Substitutions in a minibinder against Limosilactobacillus 6-carboxy-5,6,7,8-tetrahydropterin synthase

Target sequence: MENELYKLSFFVNASHMVNINGKLSSKHPHTFEIVCYIKSKGFVAFEEMENNINQILNQLNNHYLNELDAFKEKNPTLENISRLLFKVIGINLESIRCNLVRIEVSESPVRSFVIDNQK

Starting binder sequence: RPETLAEIYARASPDKRPVISMHMGLFADNVRRVRRELGDSPEGRREIEAIRRFYERKAREVAN

Predicted complex (target, then binder):
Amino acid sequence: MENELYKLSFFVNASHMVNINGKLSSKHPHTFEIVCYIKSKGFVAFEEMENNINQILNQLNNHYLNELDAFKEKNPTLENISRLLFKVIGINLESIRCNLVRIEVSESPVRSFVIDNQK
Amino acid sequence: RPETLAEIYARASPDKRPVISMHMGLFADNVRRVRRELGDSPEGRREIEAIRRFYERKAREVAN
């Protein structure tokens, strides 16, 4: 088996308002689940990967996402949150010789957005 | 001479700014951690400089 990956799950409590057909929704709190699939070069401890990713997630946790500078230009939709996290987590994991292969971001148990870059 | 994270953020297109904004937050958090663990030691200063170079390089790659 050539493609061996670590799978790590995280939870983030945050709220957002999203634009639906020109109309802003009310402020919605969510518990987001973030699942990261990670490939490492050599040994990397779970705690090291967890600390690396939590540095990023702590910037969102317990925040109203719309007020963050990271979401001034784009509404914090499930898709935009996922795209931001995929890029930022992916870059940050490089500092510990890891690559983010796939991310799954869920706003509820049944609604998720997935970004997969297995090439 | 080298661009700072704030300068890279300012020249980046709006669609690139979210990632760079997160890098600025990450840099600040890492500086606080190093200061807590190593104080104002030569080792701490070297680590902060390495962290700065990493995030500035990645931010330039995002912005360019």

All structures were predicted, and every effect came from comparing computed interfaces rather than from measurement.

1. G25->R was predicted to be beneficial. In the binder's second helix, G25 had only grazed target Q59, whereas the long arginine side chain lay against it. Binder H23 also gained packing and a backbone hydrogen bond with target V88, and binder F54 reached target E94. The benefit may therefore have come partly from a small adjustment of the wider interface. This mutant replaced the starting design as the incumbent.

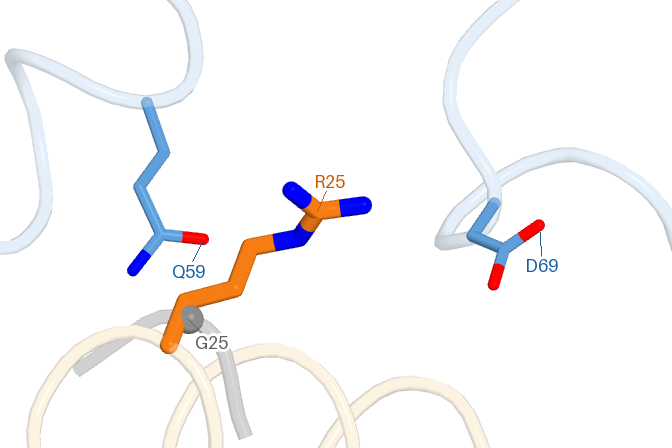
G25->R beside target Q59 and D69, with the old side chain in gray, the new one in orange and target residues in blue. Throughout, dashed lines are the polar contacts of just the one model drawn; the text follows the consensus of the predictions, so the two can differ.

2. With E3->P + H23->L, the modelled interaction got much stronger. Position 3, in a binder loop, had no lasting target contact in either form. In helix 2, H23 had touched target V88 and I91 and hydrogen-bonded to the V88 backbone, while leucine kept only the I91 contact. A nonpolar side chain plausibly suited that hydrophobic surface better, although the contacts did not explain so large a gain and the proline was never tested separately. Both substitutions were carried forward.

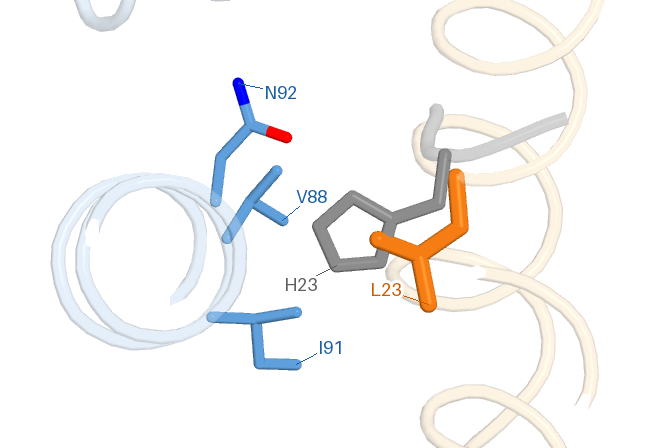
H23->L with target V88, I91 and N92.

3. S13->A + P18->G + R25->G + D29->I was superior by the score and became the incumbent. Binder loop position 13 stayed clear of the target. In helix 2, P18 had rested on target A70, whereas glycine only brushed D69, A70 and L84. Restoring G25 gave up the packing on target Q59, but I29 now lay against both Q55 and Q59, where aspartate had made no lasting contact. Binder M22 lost its backbone hydrogen bond to Q59, and F54 left target E94. Isoleucine may have taken over the arginine's role by covering the glutamines' methylene groups, but no substitution here was isolated.

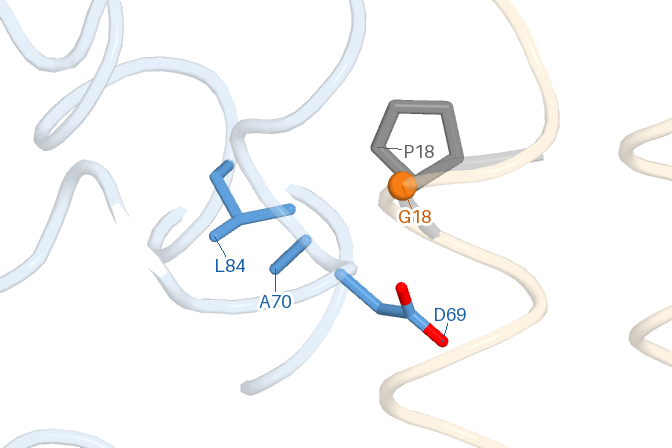
P18->G with target D69, A70 and L84.

4. S21->A + N30->D, both in helix 2, was predicted to be strongly deleterious. Alanine touched target D69 as serine had. N30 had hydrogen-bonded to target Q55, which aspartate hardly reached, and binder I29 came off Q59. A new salt bridge from binder R17 to target E73 and the return of the M22 backbone bond did not compensate. Trading an amide that can donate hydrogen bonds for a carboxylate was a plausible cause, though the alanine could have contributed. The incumbent was kept.

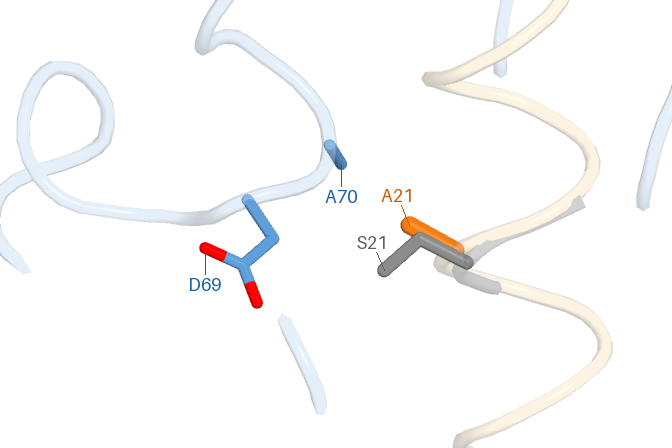
S21->A with target D69 and A70.

5. G25->Y + L26->E + F54->V + V62->E was far inferior by the score and was discarded. The model could not place this mutant reliably, so its contacts were unknown. In the incumbent, L26 in helix 2 sat against target Q55, I56 and N92, and G25 grazed Q59. From helix 3, F54 covered target I91 and S95, while V62 lightly touched K87 and I91. Putting charges near hydrophobic residues while shrinking F54 probably undermined the packing, and the bulky tyrosine may have added to the damage.

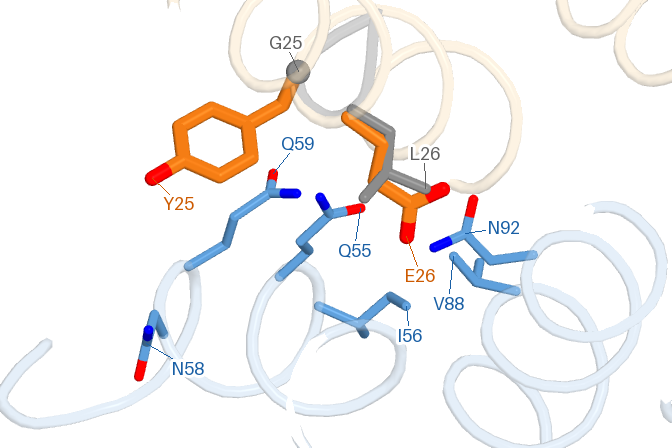
L26->E and G25->Y, laid onto the earlier design's pose, with target Q55, I56, N58, Q59, V88 and N92.

6. A6->E + A13->S + R53->E + E61->K was predicted to be neutral, and the incumbent stood. These binder positions lay in helix 1 (6), a loop (13) and helix 3 (53 and 61), and none made a lasting target contact before or after. That probably explained why even charge reversals were tolerated. The return to serine also suggested that A13 had mattered little in mutant 3.

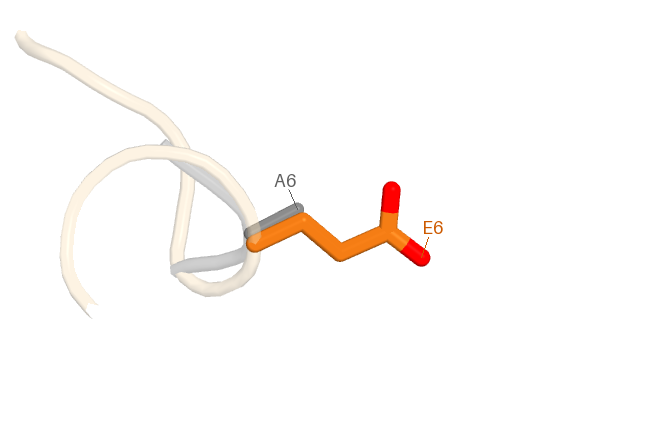
A6->E, with no target residue near enough to be drawn.

7. The helix 2 pair D15->S + L26->F made the modelled interaction much weaker and was not kept. Position 15 merely exchanged a glancing contact with target K74 for one with E73. Phenylalanine retained leucine's partners, target Q55, I56 and N92, and added V88. Binder F54 reached target E94, but I29 lost Q59. The rigid ring may have fitted poorly and shifted the helix despite its extra contact, although removing a negative charge near K74 could also have had a cost.

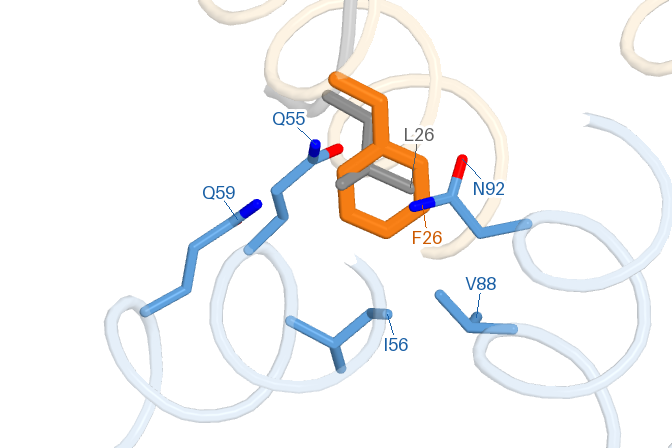
L26->F with target Q55, I56, Q59, V88 and N92.

8. G25->L + L26->M left the score essentially unchanged, and neither substitution was adopted. Leucine at binder position 25 skimmed target Q59 much as glycine had. Methionine held target Q55 and I56 but let go of N92, suggesting that a flexible chain of about leucine's size could fill the site. As in mutant 7, binder F54 gained E94 and I29 lost Q59, so those shifts alone were unlikely to explain that earlier drop.

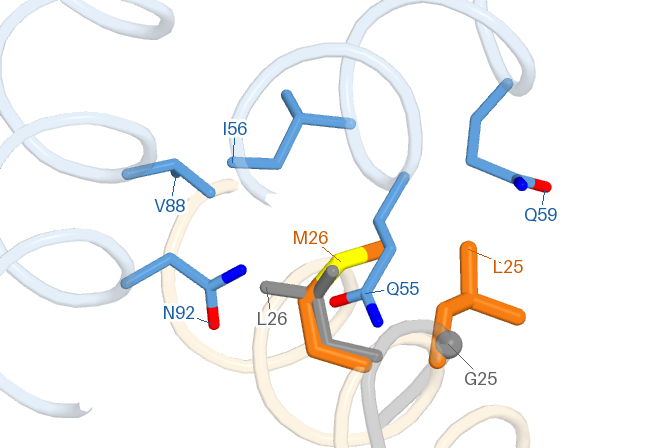
L26->M and G25->L with target Q55, I56, Q59, V88 and N92.

9. D15->I + G18->E + I29->F + N30->R, all in helix 2, was predicted to be deleterious. Positions 15 and 18 had only brushed the target, but I15 now rested on target E73 and K74, while E18 lay against A70 and E73 and hydrogen-bonded to the backbone of E73 and K74. Further along, F29 kept target Q55 but lost Q59, and R30 gave up the hydrogen bond to Q55. Binder M22 regained its backbone bond, and V19 left target V88. Losses on the target's helices apparently outweighed gains on its loop, and the incumbent remained.

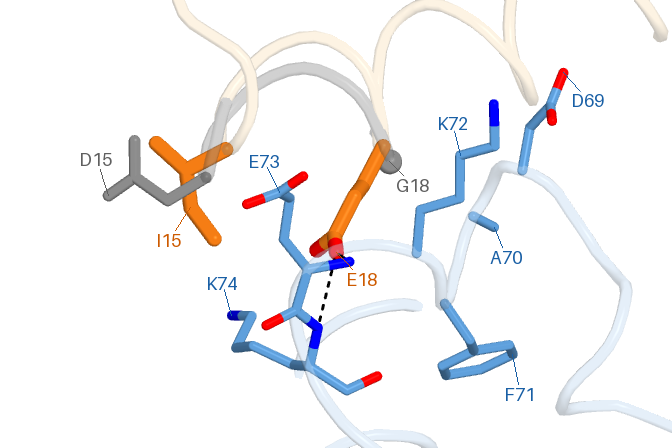
G18->E and D15->I with target D69, A70, F71, K72, E73 and K74.

10. For P14->L, the predicted effect was neutral. At the start of the binder's second helix, both proline and leucine leaned on target E73. The larger hydrophobic side chain found no additional partner by this charged loop residue, which probably explained the lack of benefit. Proline was retained.

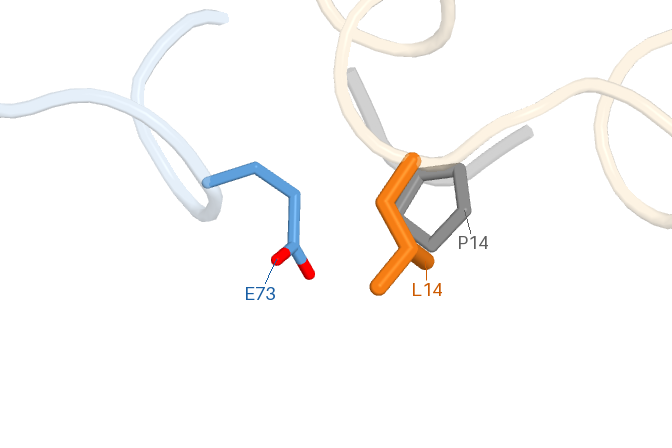
P14->L with target E73.

11. V19->W + M22->L was much inferior by the score and was set aside. In helix 2, V19 had packed against target K87 and V88, and tryptophan added L84. M22 had spanned target Q59, L60, A70, L84 and V88, and leucine kept all of these except L60. Methionine's longer, unbranched chain may have been needed to reach into this largely hydrophobic patch, or the indole may have crowded its edge. The pair could not distinguish these explanations.

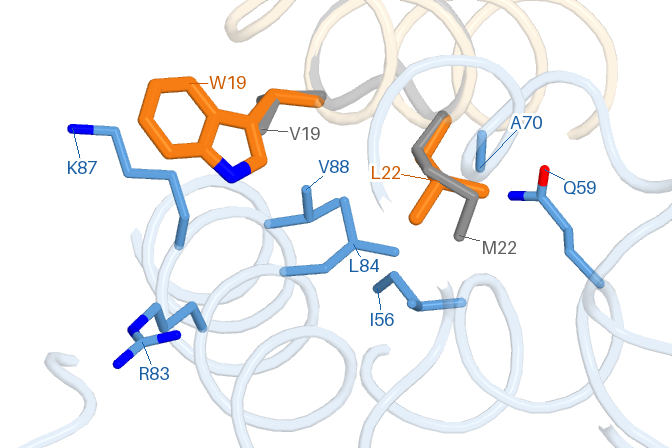
M22->L and V19->W with target I56, Q59, A70, R83, L84, K87 and V88.

12. P14->Y + M22->L + L23->K + K58->E weakened the modelled interaction greatly, leaving no dependable binding arrangement, and was dropped. In the incumbent's helix 2, P14 touched target E73, M22 filled the patch around L60, and L23 rested on I91. K58 in helix 3 also lay on I91 and formed a salt bridge with target E94. Lysine at 23 would have brought charge to a hydrophobic contact, and glutamate at 58 would have faced a like charge. Either could have hurt, as could the leucine shared with mutant 11.

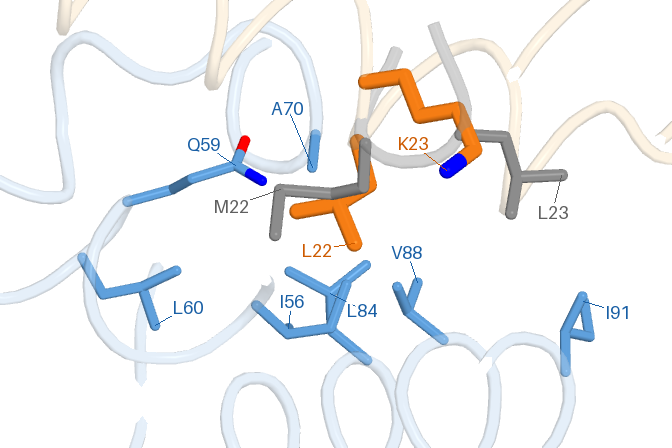
M22->L and L23->K with target I56, Q59, L60, A70, L84, V88 and I91.

13. L23->S was predicted to be deleterious, so leucine stayed. The small polar serine in helix 2 scarcely reached target I91, against which leucine had packed, and a new contact between binder F54 and target E94 did not make up for it. This single substitution supported the inference that position 23 benefited from nonpolar bulk against I91, consistent with mutants 2 and 12.

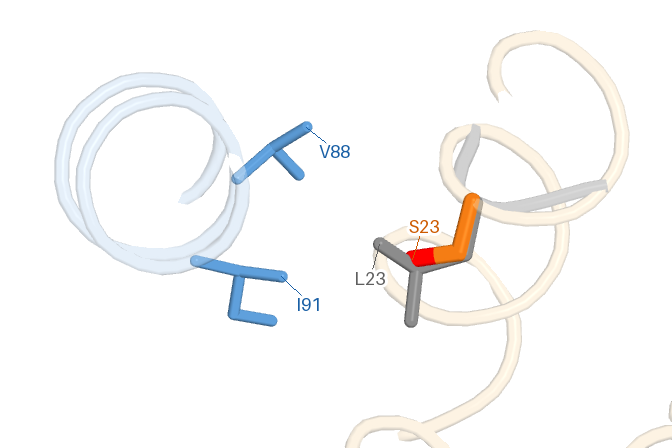
L23->S with target V88 and I91.

14. Under S21->T + I29->E + N30->K + Y55->R, the modelled interaction became far weaker. In helix 2, threonine added target A70 to serine's D69 contact, and K30 hydrogen-bonded to target N92 as well as Q55. Binder R17 formed a salt bridge with target E73, and the M22 backbone bond returned. However, E29 lost isoleucine's packing on Q55 and Q59, and R55 in helix 3 lost tyrosine's hydrogen bond to N92. Those losses probably outweighed the new polar contacts, though their shares were unknown. The incumbent was unchanged.

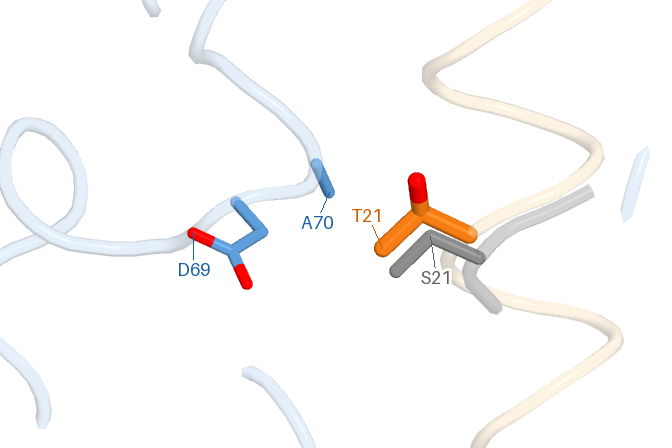
S21->T with target D69 and A70.

15. L26->Q was neither superior nor inferior by the score and was not carried forward. Glutamine in helix 2 preserved leucine's packing on target Q55, I56 and N92. It added hydrogen bonds to Q55, Q59, N92 and the Q55 backbone, while binder V19 lost target V88. The amide-rich site thus accepted an uncharged polar residue, whose new bonds may only have repaid the cost of taking it out of water.

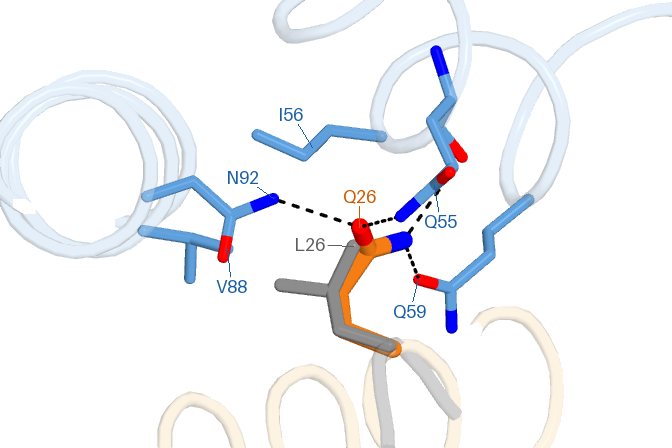
L26->Q with target Q55, I56, Q59, V88 and N92.

16. L26->Y was predicted to be strongly deleterious, and leucine was kept. No trustworthy placement emerged to show what became of this helix 2 residue's contacts with target Q55, I56 and N92. Since methionine and glutamine had been tolerated, the aromatic ring was probably too bulky or rigid for the site. This also made phenylalanine the likelier cause of the drop in mutant 7.

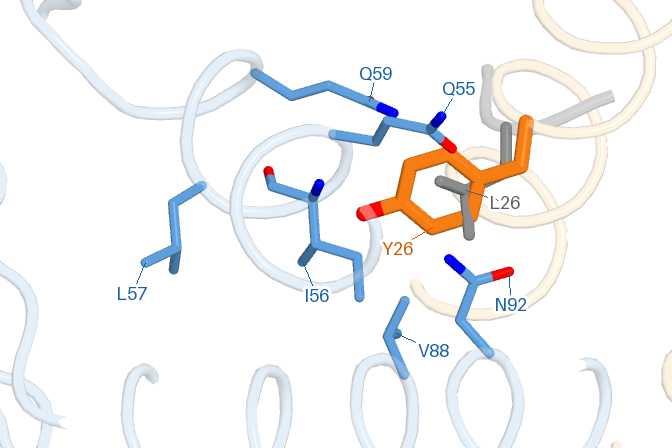
L26->Y with target Q55, I56, L57, Q59, V88 and N92.

The best design overall was mutant 3, which differed from the start by E3->P + S13->A + P18->G + H23->L + D29->I. It was far superior to the start by the score, and its interface was predicted with confidence.

Final binder sequence: RPPTLAEIYARAAPDKRGVISMLMGLFAINVRRVRRELGDSPEGRREIEAIRRFYERKAREVAN

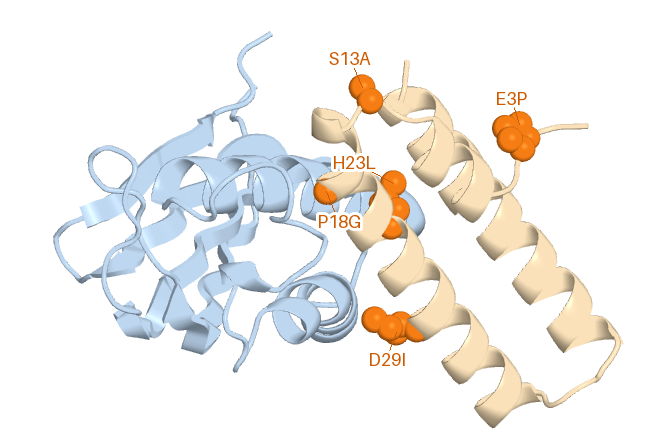
The final complex, with the target in pale blue, the binder in pale orange and side chains that differ from the start as orange spheres.

The predictions favored a binder whose second helix laid moderately sized, mostly nonpolar side chains along the target's helices. Binder M22 reached the patch formed by target L60, A70, L84 and V88, with V19 alongside on K87 and V88, L23 on I91, and I29 across Q55 and Q59. Position 26, facing target Q55, I56 and N92, accepted leucine, methionine or glutamine. Around these, the favored design kept the amide of N30 bonded to target Q55 and, from helix 3, F54 on I91 and S95, Y55 bonded to N92, and K58 paired with E94.

Single substitutions gave the clearest predicted warnings: avoid a ring such as tyrosine at binder position 26 and a small polar residue such as serine at 23. Combined substitutions argued less directly against leucine at 22, tryptophan at 19, charge at 23, 26, 29 or 30, and disturbing the helix 3 contacts. Extra contacts with the target's loop residues between D69 and K74 never rescued a mutant with losses elsewhere, and additional hydrogen bonds did not by themselves strengthen the modelled interaction.